# Side-chain changes in a nanobody against a DUF1318 protein

The target was a DUF1318 domain-containing protein from a Nitrospirota bacterium, possibly a single domain of it. The site comprised helical surfaces and a short loop. The binder was a 116-residue nanobody, numbered sequentially rather than by an antibody scheme. Nothing was measured in the laboratory: all structures and effects were computed.

Target sequence: MGGRLEEIDRLRDSGVVGEGNNGLLLNRSNSLSEEERKLIQNENEDRKIVMKGMAKAIVKINGLPDNESNIKQVMPQAIKQFVSVKREKAKSGWWIQDDDGKWYKK

Starting nanobody: QVQLQESGGGLVQPGGSLRLSCAASGDVSSIISVGWYRQSPGKQRELVATILNGRPINHVYSVKGRFTISRENAKNAWYLQMNSLKPEDTGVYYCHALVNGLRRSWGQGTQVTVSS

Structure prediction before any mutation:
């Protein structure tokens, strides 16, 4: 886990990978190795689990059953909140995708 | 953070109406959802109504059809319209916001007393 974070930070520092507006790390170049692609895939799988957990929490706090219909309905809000946290915590110099899909350097 | 201030409580006769207001200030863009809770004497706080993704939901069966939660977007304000009030509705009503990071913010509460 610590080694993955160091490698992902290196990729973010170089601008090869950036914070997507969908909560996922997105490839900004064609220069990722197979190993680096797997690292990004593994991180994005974990991120999807976290975002779904956030959706379930939103549904539960609002007194609703956490069925798939209610989770789907609030999933955009969960993604928005996850993205907000990632943008806030991003280091200076990391690339962030805005709501229009355009990239800017923090 | 987000600060919440309730108003509109008071003493009302059975069958009467009140409109509670919840004004939000601070980082209001971080609000995910708003709800109203009430605490009757000697009881735990209970969720009465929420508004999530523009959809109002009543959570206490005995208030269904009598209470309506709504939002005034331009003013960062939420309302609980309470009609056909009964003595059982007596309690302190709290505005609650779910905010970014899944944190909860509470108002100070406003007293509603339904008595003849």
């Amino acid at each position: 886990m610590g080694g993955r974070l160091e490698e992902i930070d290196r990729l973010r520092d170089s601008g090869v990978v950036g914070e997507g507006n969908n909560g996922l790390l997105l490839n900004r170049s064609n220069s990722l190795s197979e190993e680096e692609r797997k690292l990004i895939q593994n991180e994005n799988e974990d991120r999807k689990i976290v975002m779904k957990g956030m959706a379930k929490a939103i549904v539960k706090i609002n007194g609703l059953p956490d069925n798939e219909s209610n989770i789907k309905q609030v999933m955009p809000q969960a993604i928005k909140q996850f993205v907000s946290v990632k943008r806030e915590k991003a280091k200076s110099g990391w690339w962030i995708q805005d709501d229009d899909g355009k990239w800017y350097k923090k | 953070q987000v600060q919440l201030q309730e108003s509109g409580g008071g003493l009302v006769q059975p069958g009467g109406s009140l409109r509670l207001s919840c004004a939000a200030s601070g980082d209001v863009s971080s609000i995910i959802s708003v709800g109203w809770y009430r605490q009757s004497p000697g009881k735990q706080r209970e969720l009465v109504a929420t508004i999530l993704n523009g959809r109002p939901i009543n959570h206490v069966y005995s208030v269904k059809g009598r209470f309506t939660i709504s939002r005034e977007n331009a003013k960062n304000a939420w309302y609980l319209q309470m009609n056909s009030l009964k003595p059982e509705d007596t309690g302190v009503y709290y505005c609650h916001a779910l905010v970014n990071g899944l944190r909860r913010s509470w108002g100070q509460g406003t007293q509603v007393t339904v008595s003849s």

Initially, the binder's CDR1 touched target I58, N62 and Q81. CDR2 lay against target I58, N62 to L64 and V74, while CDR3 reached M54, I58, I61, Q81 and S84.

## Contacts along the target's helices

Given L to M at position 52 and G to K at position 101, the model expected improved binding. In CDR2, L52 had packed against target I58, N62 and V74, whereas the flexible M52 lay against V74 and Q77. In CDR3, G101 had only grazed target Q81, but K101 formed a salt bridge with target E88, a plausible source of the gain. Both changes were kept.

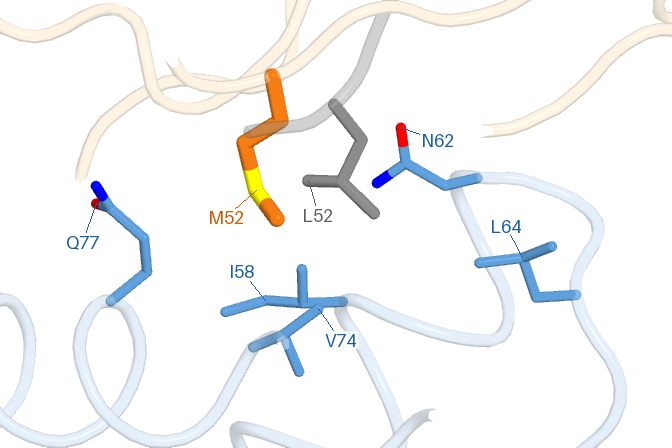
L to M at position 52 near target I58, N62, V74 and Q77, with the old side chain gray, the new one orange and target residues blue. Dashes in these pictures mark polar contacts in a single prediction; a bond that most other predictions lack is treated as absent in the text.

The next mutant combined S to N at position 33, I to L at position 57 and N to Y at position 100, and was predicted to help binding. N33 in CDR1 preserved the hydrogen bond to target N62, and CDR2 position 57 moved from N62 to target L64 and Q73. N100 had by then scarcely touched the target; Y100 packed against target S84, V85 and E88 and hydrogen-bonded to E88. Tyrosine's broad ring and hydroxyl probably suited this partly polar surface. All three changes were carried forward.

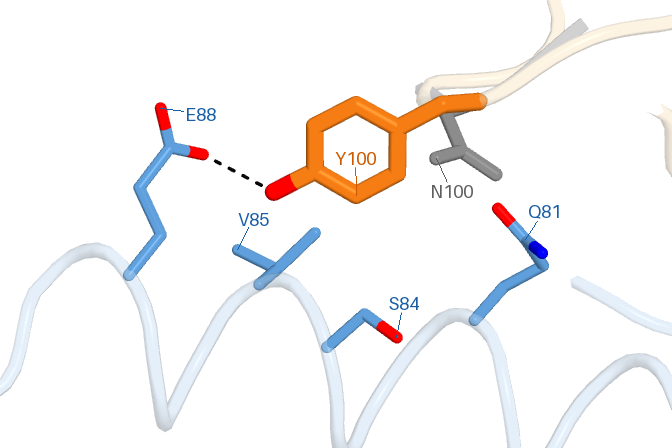
N to Y at position 100 beside target Q81, S84, V85 and E88.

For M to Q at position 52 with Y to R at position 100, predicted binding was far lower. The model could not place this mutant reliably. A more polar residue opposite target V74 and the loss of the ring against V85 may both have contributed.

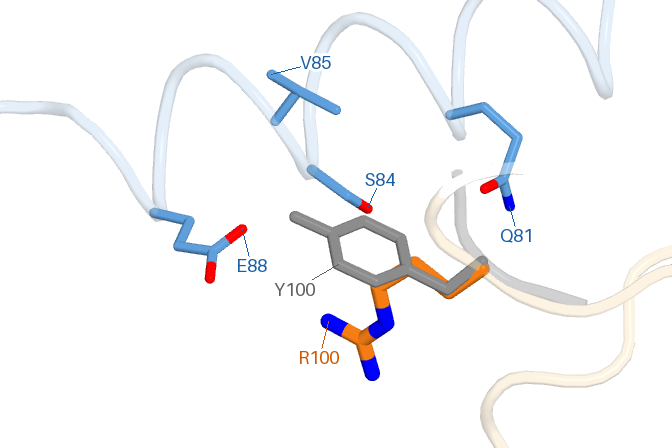
Y to R at position 100, laid onto the earlier pose near target S84, V85 and E88.

Carrying Y to L at position 100 and K to T at position 101, the binder formed a much weaker predicted interaction than the best design so far. No dependable pose emerged. Leucine could not hydrogen-bond to target E88, and threonine lacked the charge for the salt bridge.

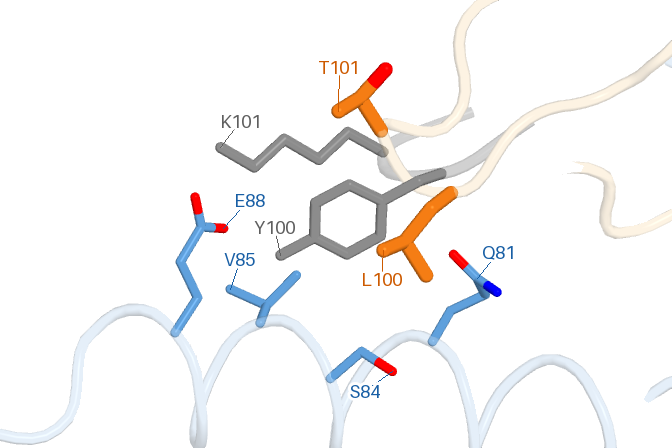
Y to L at position 100 and K to T at position 101, overlaid on the earlier pose near target V85 and E88.

Given I to V at position 32 and Y to K at position 100, the model expected diminished binding. V32 in CDR1 kept isoleucine's contacts with target Q77 and Q81. K100, however, only brushed Q81, and the binder lost both the K101 salt bridge and the L57 contact with target L64. An extra positive charge apparently could not replace the ring.

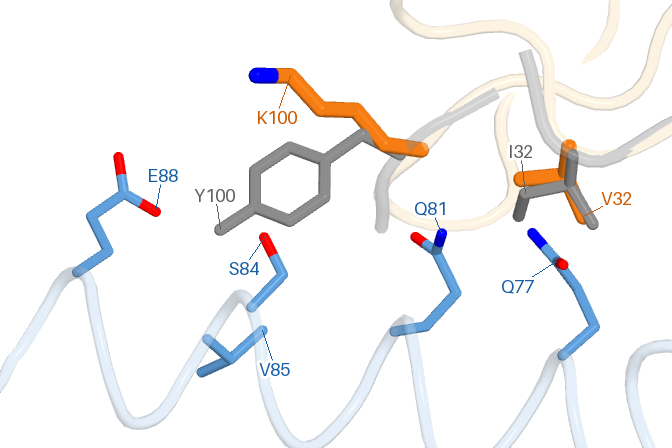
Y to K at position 100 and I to V at position 32, with target Q77, Q81, V85 and E88.

## Around the target's loop and Q77

The pairing of I to S at position 31 with L to V at position 57 seemed, in the model, to hurt binding severely. Its placement was uncertain. I31 in CDR1 had made no steady target contact, while L57 had touched target L64 and Q73. Valine may have been too short, though an effect of S31 on loop shape was also possible.

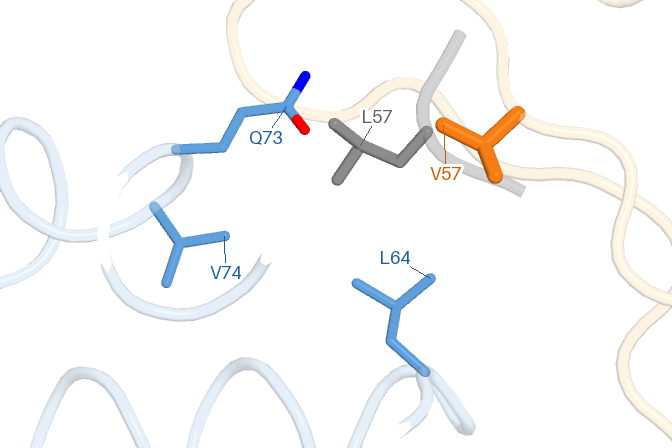
L to V at position 57, set on the earlier pose near target L64, Q73 and V74.

For I to L at position 32 with T to N at position 50, computed binding was much lower. No reliable complex resulted. I32 had packed against target Q77 and Q81, and T50 in CDR2 had hydrogen-bonded to target N62 and touched L64. These contacts did not explain so large a loss from such modest changes.

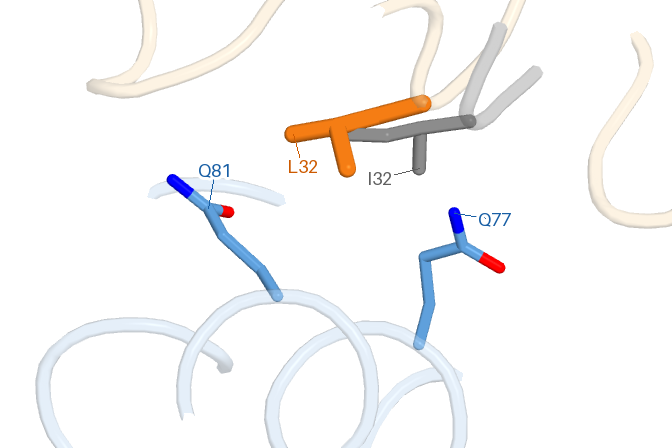
I to L at position 32 beside target Q77 and Q81.

Carrying N to T at position 33 and T to H at position 50, the binder was predicted to interact far more weakly. The pose was unresolved. Both original residues had hydrogen-bonded to target N62, and a shorter threonine beside a bulky histidine may have spoiled that fit.

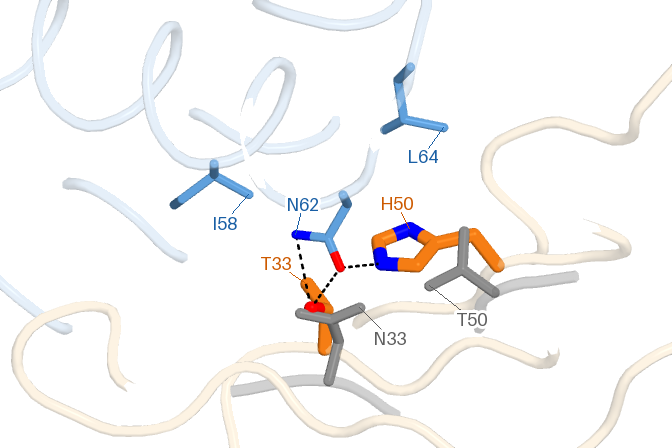
T to H at position 50 and N to T at position 33, with target I58, N62 and L64.

Given N to F at position 58 and R to Q at position 104, the model expected improved binding. In CDR2, N58 had touched target L64; F58 covered both L64 and P65, nonpolar loop residues well suited to an aromatic ring. Q104 in CDR3 retained arginine's packing against target I61. Binder framework residue Y37 gained contact with target N62, while the T50 hydrogen bond and L57's contact with L64 disappeared. This mutant became the best design so far.

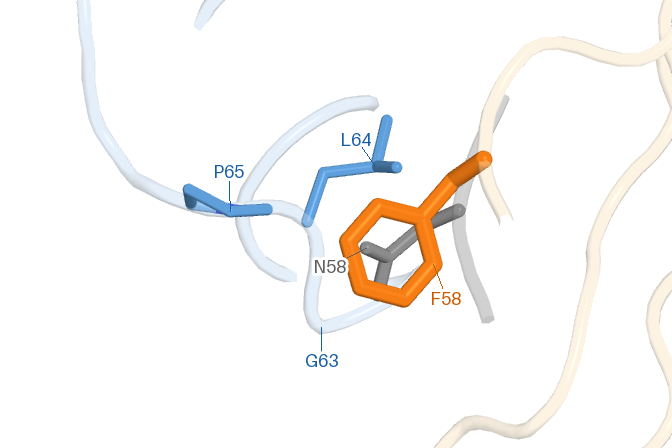
N to F at position 58 beside target G63, L64 and P65.

The combination of I to Q at position 32 and N to Y at position 53 was predicted to hurt binding greatly. The model found no convincing arrangement. Glutamine replaced the nonpolar side chain against target Q77 and Q81, and tyrosine added bulk in CDR2, where N53 had only skimmed Q77. Either might have disturbed the fit.

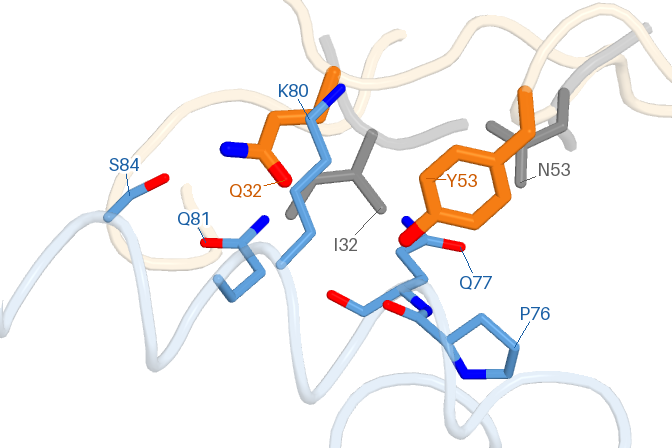
I to Q at position 32 and N to Y at position 53, near target P76, Q77, K80 and Q81.

## Contacts across the CDRs

For M to I at position 52 with Y to N at position 100, modelled binding was far lower. I52 still packed against target V74 and Q77, but N100 gave up tyrosine's contacts and hardly reached target Q81. The binder shifted, and F58 left target L64 and P65. This suggested that Y100 helped hold the whole pose, although I52 could have contributed.

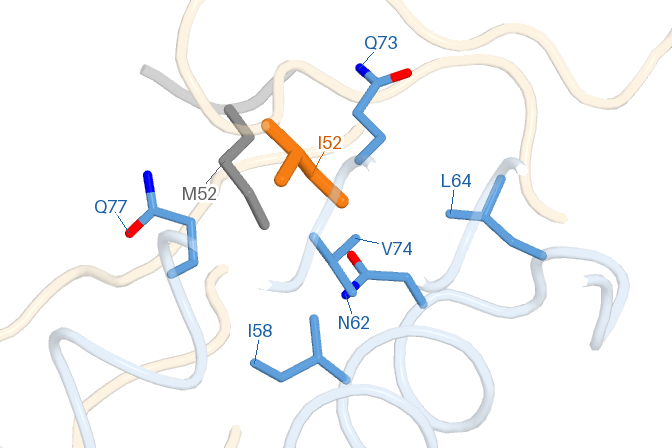
M to I at position 52 among target N62, L64, V74 and Q77.

Carrying N to L at position 33, Y to H at position 100 and Q to F at position 104, the binder had a much weaker predicted interaction than the best design so far. It could not be positioned with confidence. Leucine removed the side-chain hydrogen bond to target N62, histidine offered a smaller ring to V85 and E88, and phenylalanine added bulk beside I61.

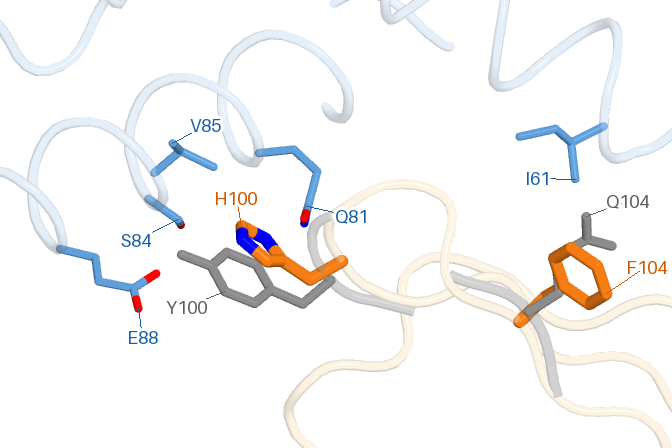
Y to H at position 100 and Q to F at position 104, superimposed on the earlier pose near target I61, V85 and E88.

Given L to G at position 57 and L to D at position 102, the model expected sharply diminished binding. No credible pose was found. Glycine removed the side chain touching target Q73. In CDR3, L102 had packed against target I58 and I61, a hydrophobic patch probably ill suited to a charged aspartate.

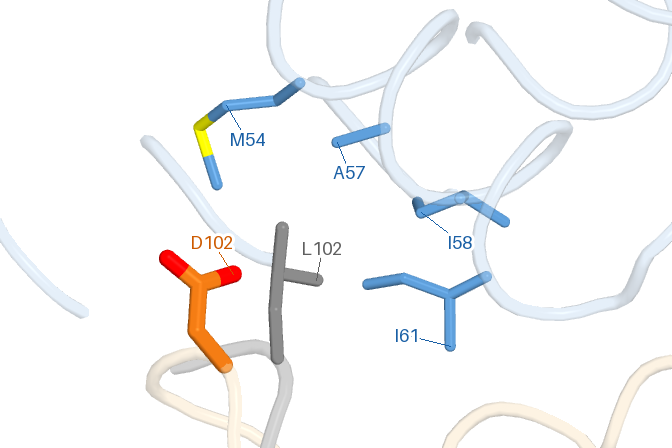
L to D at position 102, placed on the earlier pose near target M54, A57, I58 and I61.

A mutant with I to F at position 32, N to S at position 33 and F to N at position 58 seemed to hurt predicted binding. F32 added target K80 to the existing Q77 and Q81 contacts, and S33 hydrogen-bonded to Q77 instead of N62. N58 made no steady contact, and the K101 salt bridge was lost. The new contacts apparently did not offset these losses.

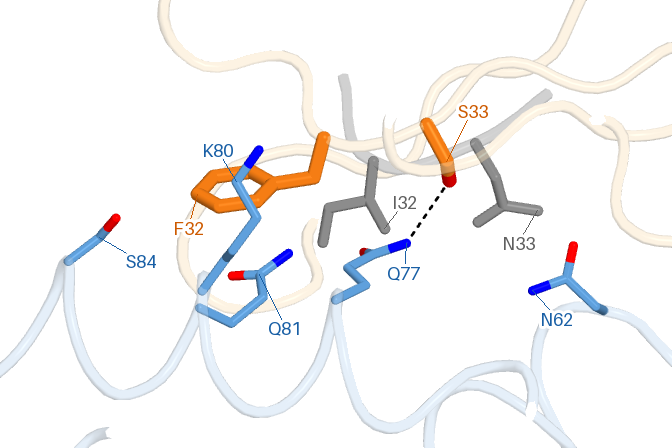
I to F at position 32 and N to S at position 33, with target N62, Q77, K80 and Q81.

For I to R at position 32, Y to H at position 100 and L to D at position 102, predicted binding was far lower. The binder's position was undetermined. Two nonpolar residues that had packed against the target became charged, and the tyrosine contacting target E88 was replaced, so no single cause could be assigned.

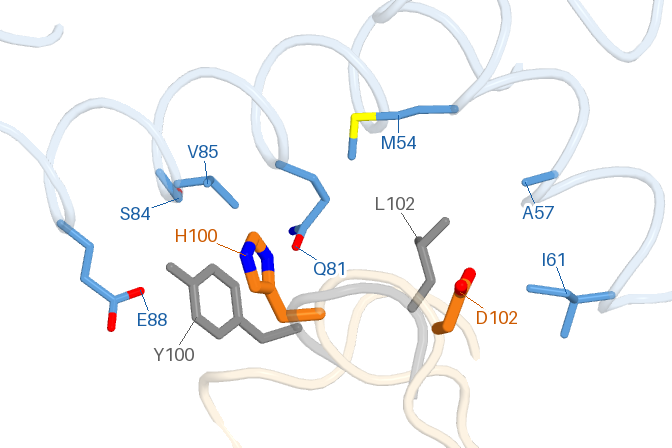
L to D at position 102 and Y to H at position 100, laid over the earlier pose near target M54, I61, V85 and E88.

Carrying N to S at position 33, F to L at position 58 and L to I at position 98, the binder was expected to interact far more weakly. No trustworthy pose emerged. L98 in CDR3 had packed against target I58 and I61, where isoleucine's branching may have fitted poorly. The smaller residues facing target N62 and the L64–P65 loop could equally have been responsible.

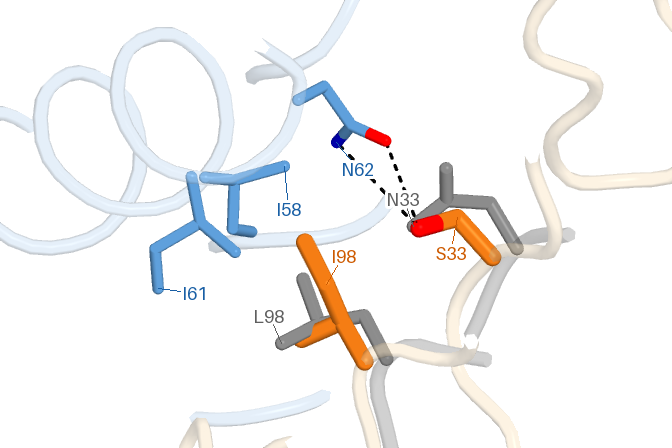
L to I at position 98 and N to S at position 33, near target I58, I61 and N62.

## The assembled interface

The best design overall carried N33, M52, L57, F58, Y100, K101 and Q104 in place of the starting residues. It was predicted to bind far better than the starting nanobody, with a moderately confident interface.

Final nanobody: QVQLQESGGGLVQPGGSLRLSCAASGDVSSIINVGWYRQSPGKQRELVATIMNGRPLFHVYSVKGRFTISRENAKNAWYLQMNSLKPEDTGVYYCHALVYKLRQSWGQGTQVTVSS

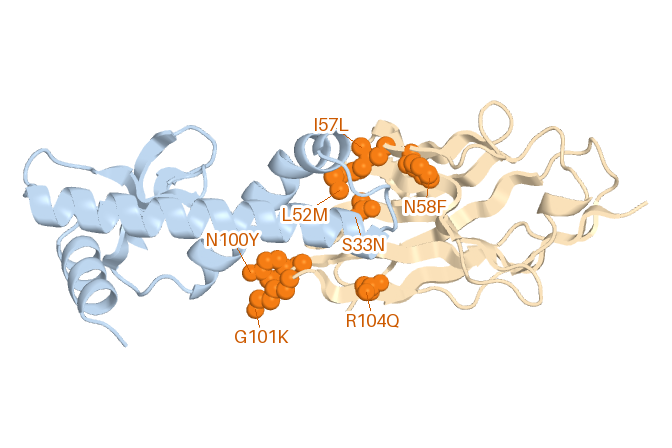
The final complex, with the target pale blue, the binder pale orange and side chains that differ from the start as orange spheres.

Because changes always came in groups, individual contributions remained inferences. The predictions favored tyrosine at binder position 100 against target S84, V85 and E88, with lysine at 101 pairing with E88. They also favored an aromatic ring at 58 over target L64 and P65, and leucines at 98 and 102 on target I58 and I61, with Q104 alongside. Binder N33 and Y37 supplied hydrogen bonds to target N62, while nonpolar I32, M52 and L57 covered target Q73, V74, Q77 and Q81, and framework L47 touched L64.

The predictions disfavored every mutant that replaced Y100, shortened the side chains of L57 or F58, put aspartate at 102, or altered I32, N33 or T50. Even conservative swaps appeared in mutants with large predicted losses, suggesting that this site selected for side-chain shape as well as chemistry.